The starting design was an 84-residue minibinder against a gluconokinase from Alphaproteobacteria.

Target sequence: MRAGNPNDVLVVMGVCGAGKSAVAGRLAACLRGGLIEADDFHTDEARARMSRGEPLDDALRLPWLDRIGEATLARLRQGGPVVVACSALRRLYRDRLRGFVPSALFIHLNGDRELIAQRLDRREGHFVGRSLLDSQIEALEPLAQDEAGMVLDVAVPLDTLVGTVLRELGNAETPSLNSGPVGDDVAGRQN

Starting binder sequence: MSVRALVLGKPFKRGGRSGYIVHAIPVPEDGEESLITRESAQKKIEELMKKRGRSPNDINSEEFMEYFLEAKEELVEELRRRRQ

In silico complex, binder last:
């Protein structure tokens, strides 16, 4: 039995267009947990700036992260787990969220710029999204050597990504005499 | 096209704890790439890192992902050469 190690909060992070909301929504549904959309916590002014392709500075981002952290705690009191869709691009931002939820596990949807840009182009009326994408790629600090988490290539299909996360969460909770990093080449795994 | 995730853990050690960060990349379920296993990818990554004087503790997750993708490409190329 593994005690004291539940992952009650998952933060699906990455640049715009990486699929954060889709992955987070599916995870929350599968886990029967809460879903927090970070974009719901922006002020109207911040939304207007982002719709113009303008990045937000830390003076605007830190209070926004605090609102997300508080909402996450409030939702946890109703019963976990909670999945958060949030860009969380810099270590400072991730540490701010960890200040509220120290157990947060970050799941980085990582991908080639052109693949993500093509996904943004397919969304009607989102031409401004490419300039925001470039600014977010510039801001991105990958998960550091001391940050527990997952890094998933967005070229992996959505259902397979979700299944991978769920399987790896189960592995972390299962005591094993022989649980080394074994390949998952086996077909037929349900998601 | 049917795709599976090829999953490897990047080891880390901090503050007396050890473990790994999960990394996943796509692999088609048919063709030459389907023959790549966790074991073959891990060995290729180790070869690449050793050749360049690196260890998993010296690199961040983005660098590890780059090694992982490079290992996949090299293994595909090796399989193609064996067929000729």
């Amino acid at each position: 039995m593994r005690a004291g190690n539940p992952n009650d909060v998952l933060v699906v992070m990455g640049v715009c267009g990486a699929g954060k909301s889709a992955v987070a929504g599916r995870l929350a549904a599968c886990l029967r947990g809460g879903l927090i959309e970070a974009d719901d916590f922006h002020t109207d002014e911040a939304r207007a700036r982002m719709s113009r392709g303008e990045p937000l500075d830390d003076a605007l981002r830190l209070p926004w992260l605090d609102r997300i952290g508080e909402a996450t705690l409030a939702r946890l009191r109703q019963g976990g787990p909670v999945v958060v869709a949030c860009s969380a691009l810099r270590r400072l931002y991730r540490d701010r969220l960890r200040g509220f939820v120290p157990s947060a596990l970050f799941i980085h949807l990582n991908g080639d710029r052109e693949l993500i840009a093509q996904r943004l182009d397919r969304r009607e009326g989102h031409f401004v999204g490419r300039s925001l994408l470039d600014s977010q790629i510039e801001a991105l600090e990958p998960l550091a050597q001391d940050e527990a988490g997952m890094v998933l290539d967005v070229a992996v299909p959505l259902d397979t990504l979700v299944g991978t996360v769920l399987r790896e969460l189960g592995n972390a909770e299962t005591p094993s005499l022989n649980s080394g990093p074994v390949g998952d080449d086996v077909a037929g795994r349900q998601n | 096209m049917s795709v599976r995730a090829l999953v490897l853990g990047k080891p880390f050690k901090r503050g007396g704890r050890s473990g790994y960060i999960v990394h996943a990349i796509p692999v088609p379920e048919d063709g030459e790439e389907s023959l790549i296993t966790r074991e073959s990818a891990q060995k290729k990554i180790e070869e690449l890192m050793k050749k360049r004087g690196r260890s998993p503790n010296d690199i961040n997750s983005e660098e590890f992902m780059e090694y992982f993708l490079e290992a996949k490409e090299e293994l595909v190329e090796e399989l193609r050469r064996r067929r000729q």

All structures and binding effects described here were computed, and none was measured in an experiment.

The binder's second strand lay alongside a target strand, with backbone hydrogen bonds from binder Val22 to target Gly149 and Val151, and from binder Ala24 to target Val151 and Asp153. At one end, binder Pro26 and Val3 rested against the target's Ala155 to Pro157 loop. At the other, the binder's second helix and the loop before it met target Pro142, Leu143 and Gln145. Each trial mutated the best design so far, called the incumbent.

## Trial 1: R4N and L6R

R4N and L6R, placed in the starting design, seemed highly unfavorable to predicted binding and were dropped. Binder Arg4 had formed a salt bridge with target Asp185, which Leu6 only grazed. The variant could not be placed reliably on the target, perhaps because the bridge was lost or arginine disturbed the first strand.

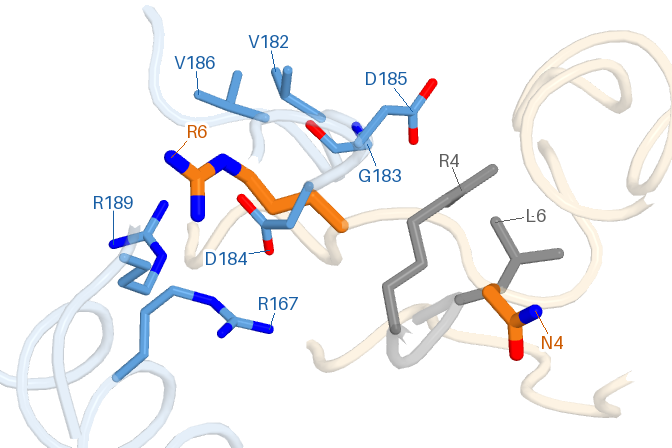
R4N and L6R laid onto the earlier pose near target Asp185, with old side chains gray, new ones orange and target residues blue. Throughout, dashed lines are the polar contacts of just the one model drawn; some don't hold up in repeat predictions, and the text doesn't count them.

## Trial 2: K10V and I21Q

The predicted verdict on K10V with I21Q was an improved binder, which became the incumbent. Binder Ile21 had leaned on target Gly149, whereas Gln21 hydrogen-bonded to the backbone of target Ala144 and Glu147. Val10 gave up Lys10's faint contact with target Gln145. As the binder resettled, its Val22 reached target Leu177 and its Ala24 reached Leu152, while its Met65 left Val151. An amide satisfying exposed backbone was a plausible cause, though neither mutation was tested alone.

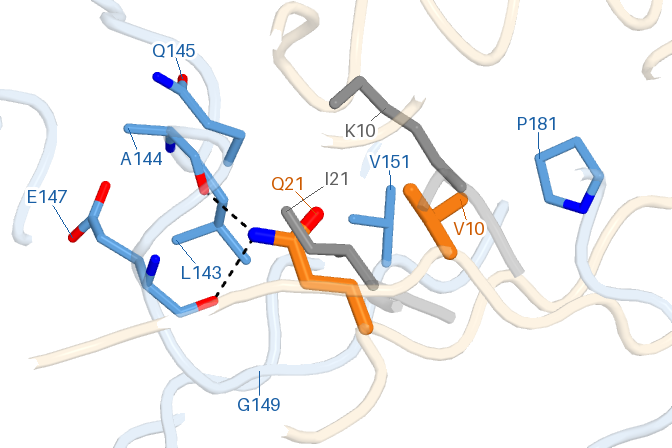
I21Q and K10V with target Ala144, Gln145, Glu147 and Gly149.

## Trial 3: R14Q and E46D

Relative to the incumbent, R14Q and E46D made an equivalent binder in the prediction and were not kept. Binder Arg14 had sat near the like charge of target Arg98, while Gln14 lay against target Asp146. Any relief of repulsion brought no net benefit. Binder position 46 stayed out of the interface.

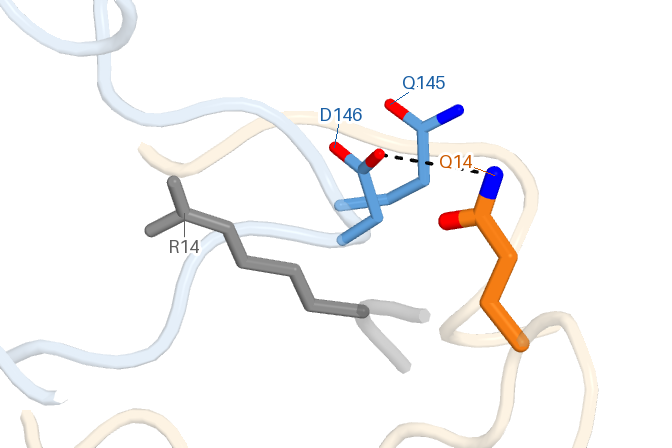
R14Q near target Gln145 and Asp146, with the old binder laid onto the new pose.

## Trial 4: F12Y and Q21D

F12Y and Q21D, applied to the incumbent, yielded a much looser predicted binder with no dependable placement. Binder Phe12 had covered target Asp146, Glu147 and Ala148. Aspartate cannot donate hydrogen bonds as Gln21 could, and would bring negative charge to this acidic loop, although the tyrosine may also have contributed.

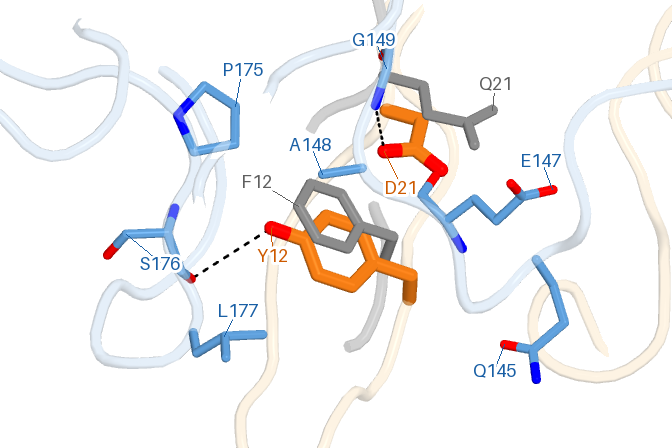
Q21D and F12Y with target Gln145, Glu147, Ala148 and Gly149.

## Trial 5: N57Q

With N57Q in place, modelled binding was about the same, and the incumbent stood. Either amide in this binder loop only brushed target Gln145, so the extra length apparently offered nothing.

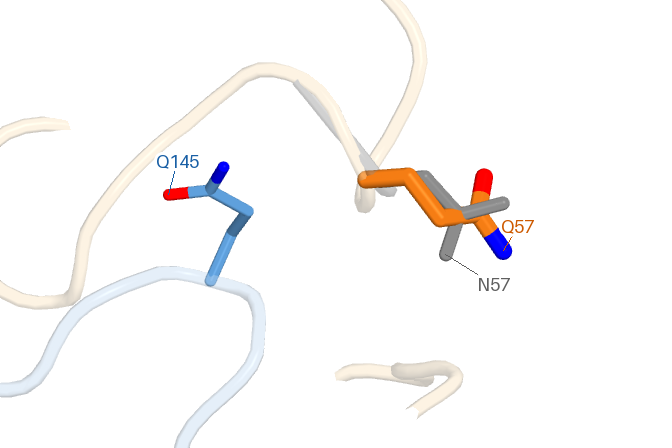
N57Q beside target Gln145.

## Trial 6: V7Y and P26Y

V7Y and P26Y appeared strongly unfavorable to computed binding. Binder Pro26 had nestled against target Asp153, Ala155 and Val156, while Val7 skimmed target Thr164 and Glu168. No trustworthy arrangement emerged for the variant, suggesting that at least one site lacked room for an aromatic ring.

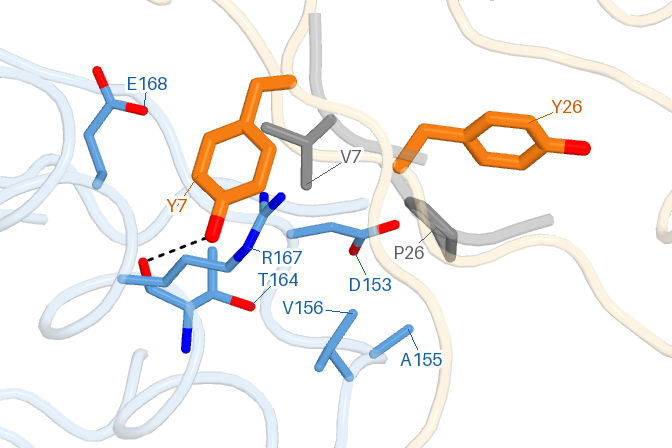
P26Y and V7Y with target Asp153, Ala155, Val156, Thr164 and Glu168.

## Trial 7: S18K and E39D

For S18K with E39D, the computed verdict was an equivalent binder, and neither was retained. Neither position engaged the target consistently, before or after. Binder Arg14 came near target Arg91 and binder Val22 left target Leu177, at no evident cost.

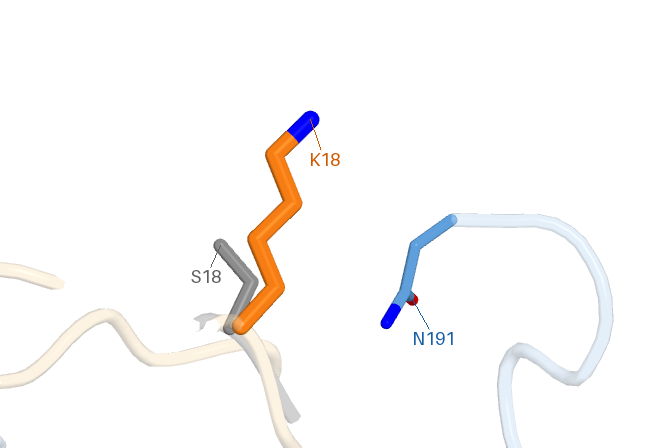
S18K with target Asn191.

## Trial 8: R14E and E39T

Compared with the incumbent, R14E and E39T made a poorer predicted binder. Binder Arg14 had been near target Arg98, but neither new residue held a lasting contact. Since glutamine had been tolerated, glutamate may have been repelled by the target's acidic loop around Asp146. Alternatively, threonine may have weakened the binder's first helix.

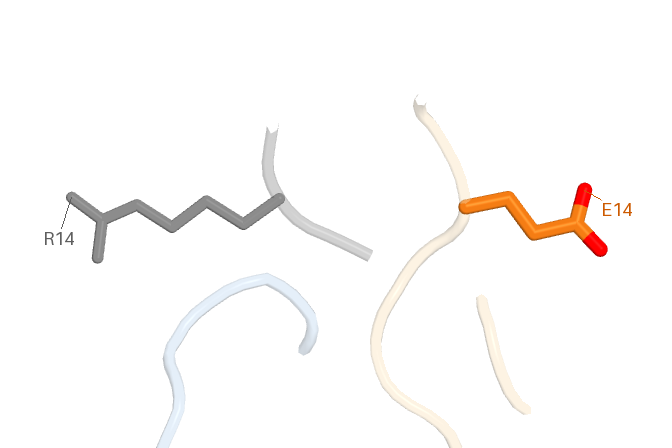
R14E, with the old binder laid onto the new pose and no target residue close enough to draw.

## Trial 9: V3A

Applying V3A yielded a binder predicted to hold more loosely. Binder Val3, on the first strand, had lightly touched target Ala155, Val156 and Pro157, but alanine reached only Pro157. Even this modest hydrophobic cover seemed to matter.

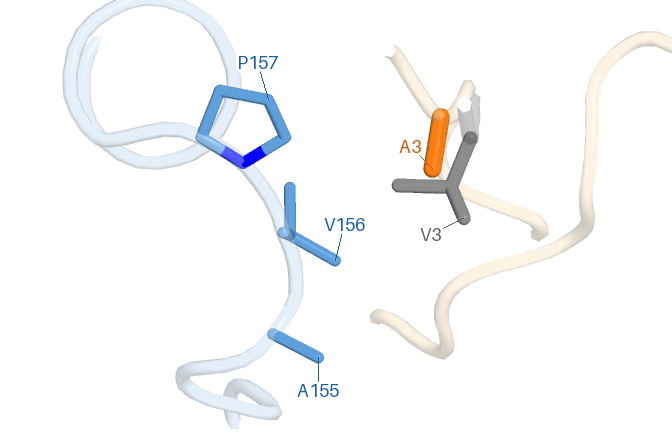
V3A with target Ala155, Val156 and Pro157.

## Trial 10: H23Y

With H23Y in place, predicted binding was far stronger, and this variant became the incumbent. Both rings, projecting from the binder's second strand, lay against target Val151, so the new contacts arose elsewhere as the binder repositioned. Binder Tyr20 formed a backbone hydrogen bond with target Gly149, binder Ser61 settled against target Leu143, and binder Met65 returned to Val151. The larger, more hydrophobic ring probably seated strand and helix better together.

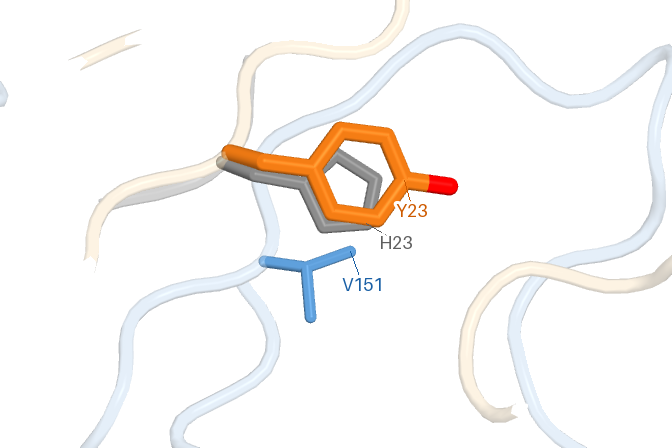
H23Y beside target Val151.

## Trial 11: Y20S

Y20S, placed in the new incumbent, seemed unfavorable to modelled binding. The backbone bond to target Gly149 faded to a glancing contact, and binder Ser61 and Met65 lost their packing against target Leu143 and Val151. Serine has the same backbone groups, so tyrosine presumably helped hold the strand in shape.

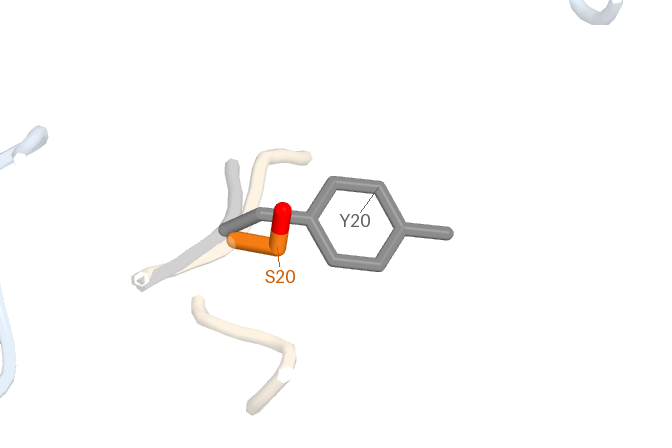
Y20S, with no target residue near enough to show.

## Trial 12: L6S

The predicted verdict on L6S was a severely impaired binder. Neither side chain engaged the target steadily, and although binder Phe12 gained target Gln145 as the complex rearranged, the contacts did not explain the loss. Leucine may have supported the binder's own fold, which would also fit the earlier result involving L6R.

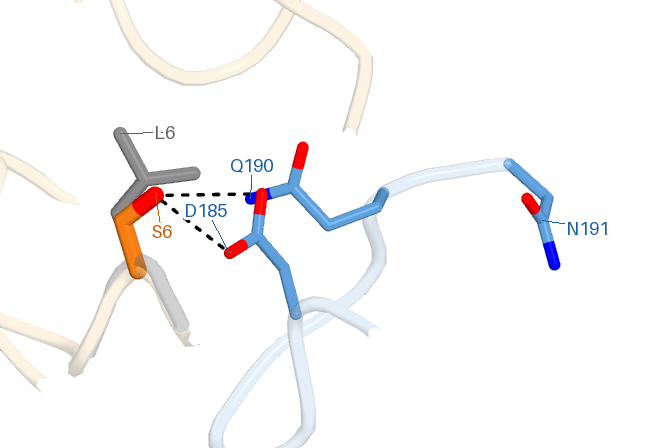
L6S with target Asp185, Gln190 and Asn191.

## Trial 13: S61V

Relative to the incumbent, S61V made a far poorer binder in the model. Ser61, on the binder's second helix, had pressed against target Leu143 and hydrogen-bonded to its backbone through both main chain and hydroxyl. Valine merely grazed target Pro142. Binder Asn60 and Glu62 lost their packing on that proline, and binder Met65 left target Val151. A branched side chain without a hydroxyl apparently prevented the helix from docking closely.

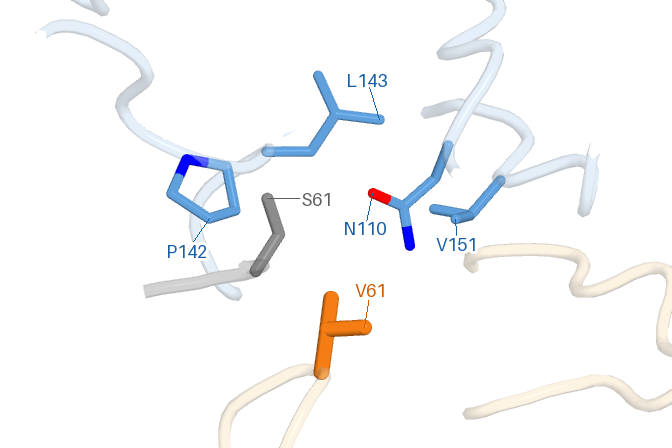
S61V with target Asn110, Pro142, Leu143 and Val151.

## Trial 14: V3Y and G9R

V3Y and G9R together yielded a binder predicted to match the incumbent, and were not adopted. Binder Arg9 added a salt bridge to target Glu168, plus a hydrogen bond and packing with Thr174. Binder Tyr3 only skimmed target Ala155 and Pro157, where valine had sat firmly against the proline. The effects may have cancelled, or both may have been small.

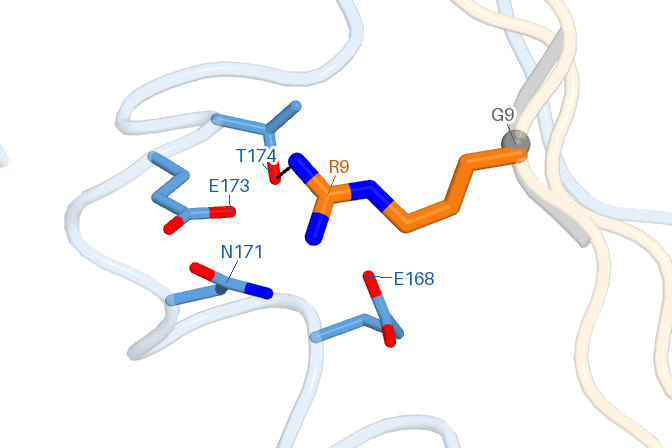
G9R with target Glu168 and Thr174.

## Trial 15: A5V

With A5V in place, computed binding was much weaker. On the binder's first strand, valine turned light contacts with target Val156 and Thr160 into close packing. However, binder Val3, Pro26 and Met65 lost their hold on target Pro157, Ala155 and Val151, respectively. The added bulk probably acted as a wedge.

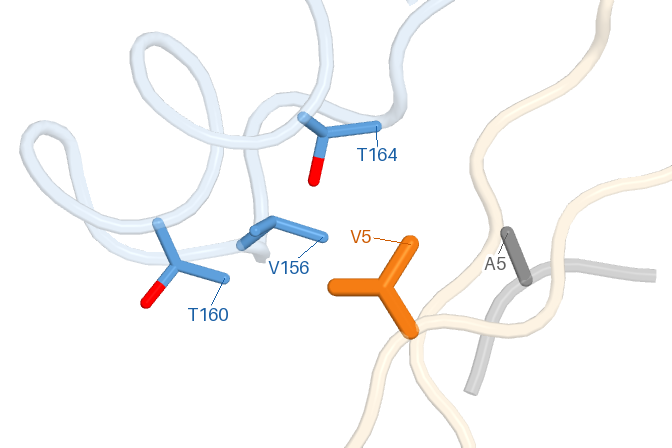
A5V with target Val156, Thr160 and Thr164.

## Trial 16: R17K and P26I

R17K and P26I appeared very unfavorable to predicted binding. Binder Lys17 brushed target Asp146 just as arginine had, while Ile26 kept target Val156 but lost Asp153 and Ala155. Losing proline's compact ring was the likelier cause, although it was not isolated.

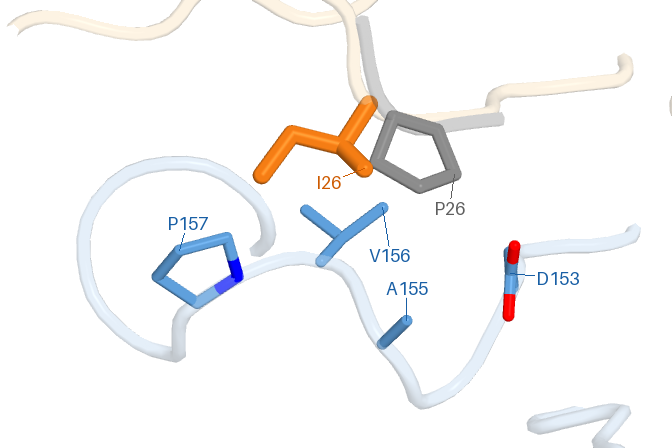
P26I with target Asp153, Ala155, Val156 and Pro157.

## Trial 17: R17H and Y23W

For R17H with Y23W, the modelled verdict was a greatly impaired binder. Binder His17 lost arginine's marginal contact with target Asp146. Binder Trp23 still lay on target Val151, but the backbone pairings of binder Tyr20 with target Gly149 and binder Ser61 with target Leu143 disappeared. Tryptophan may have been too large to preserve the seating, though His17 could have shared the blame.

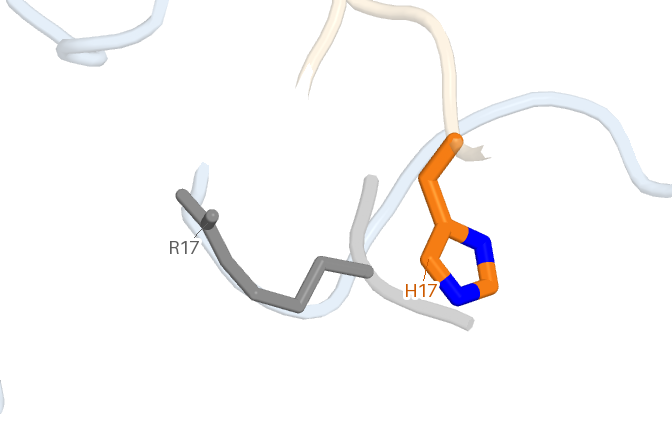
R17H, with the old binder laid onto the new pose and no target residue within drawing range.

## Trial 18: Y23D and S61D

Against the incumbent, Y23D and S61D made a far poorer predicted binder, whose position on the target was uncertain. The mutations removed the ring covering target Val151 and the hydroxyl bonded to target Leu143. Carboxylates would be expected to suit neither a hydrophobic patch nor a backbone carbonyl.

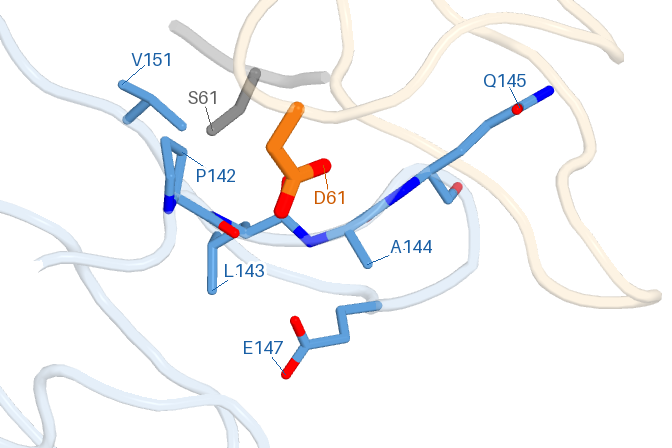
S61D laid onto the earlier pose near target Pro142, Leu143 and Val151.

## The resulting design

The best design came from trial 10. It carried K10V, I21Q and H23Y and was predicted to bind far better than the start, with a confidently modelled interface.

Final binder sequence: MSVRALVLGVPFKRGGRSGYQVYAIPVPEDGEESLITRESAQKKIEELMKKRGRSPNDINSEEFMEYFLEAKEELVEELRRRRQ

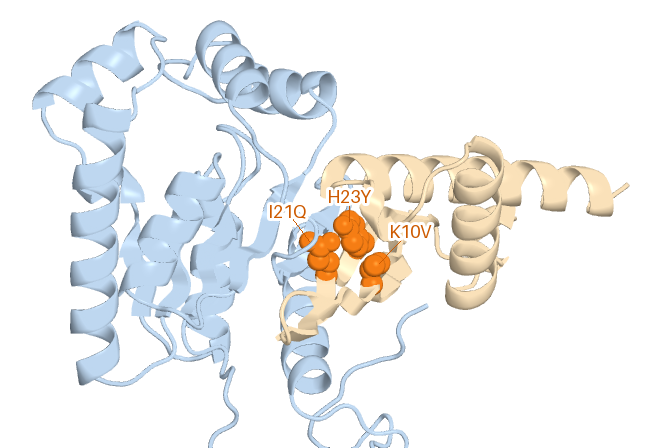
The final complex, with the target pale blue, the binder pale orange and side chains differing from the start as orange spheres.

The predictions favored a binder strand pairing through the backbones of Tyr20, Val22 and Ala24 with target Gly149, Val151 and Asp153. Along it, they preferred tyrosine at 20, a neutral hydrogen-bond donor such as glutamine at 21, tyrosine at 23 over target Val151, and probably proline at 26. On the flanks, they favored a small hydroxyl at binder position 61 for target Leu143, and valine at 3 against target Pro157. Binder position 5 was best left small, and position 6 hydrophobic despite lacking a steady target contact.

The predictions argued against branched bulk at binder positions 5 and 61 and against trimming 3, 6 or 20. On the weaker evidence of paired mutations, they also disfavored acids at 14, 21, 23 or 61, tryptophan at 23 and larger residues at 26. New contacts offered no predicted gain when they unseated the paired strand or the packing at either end.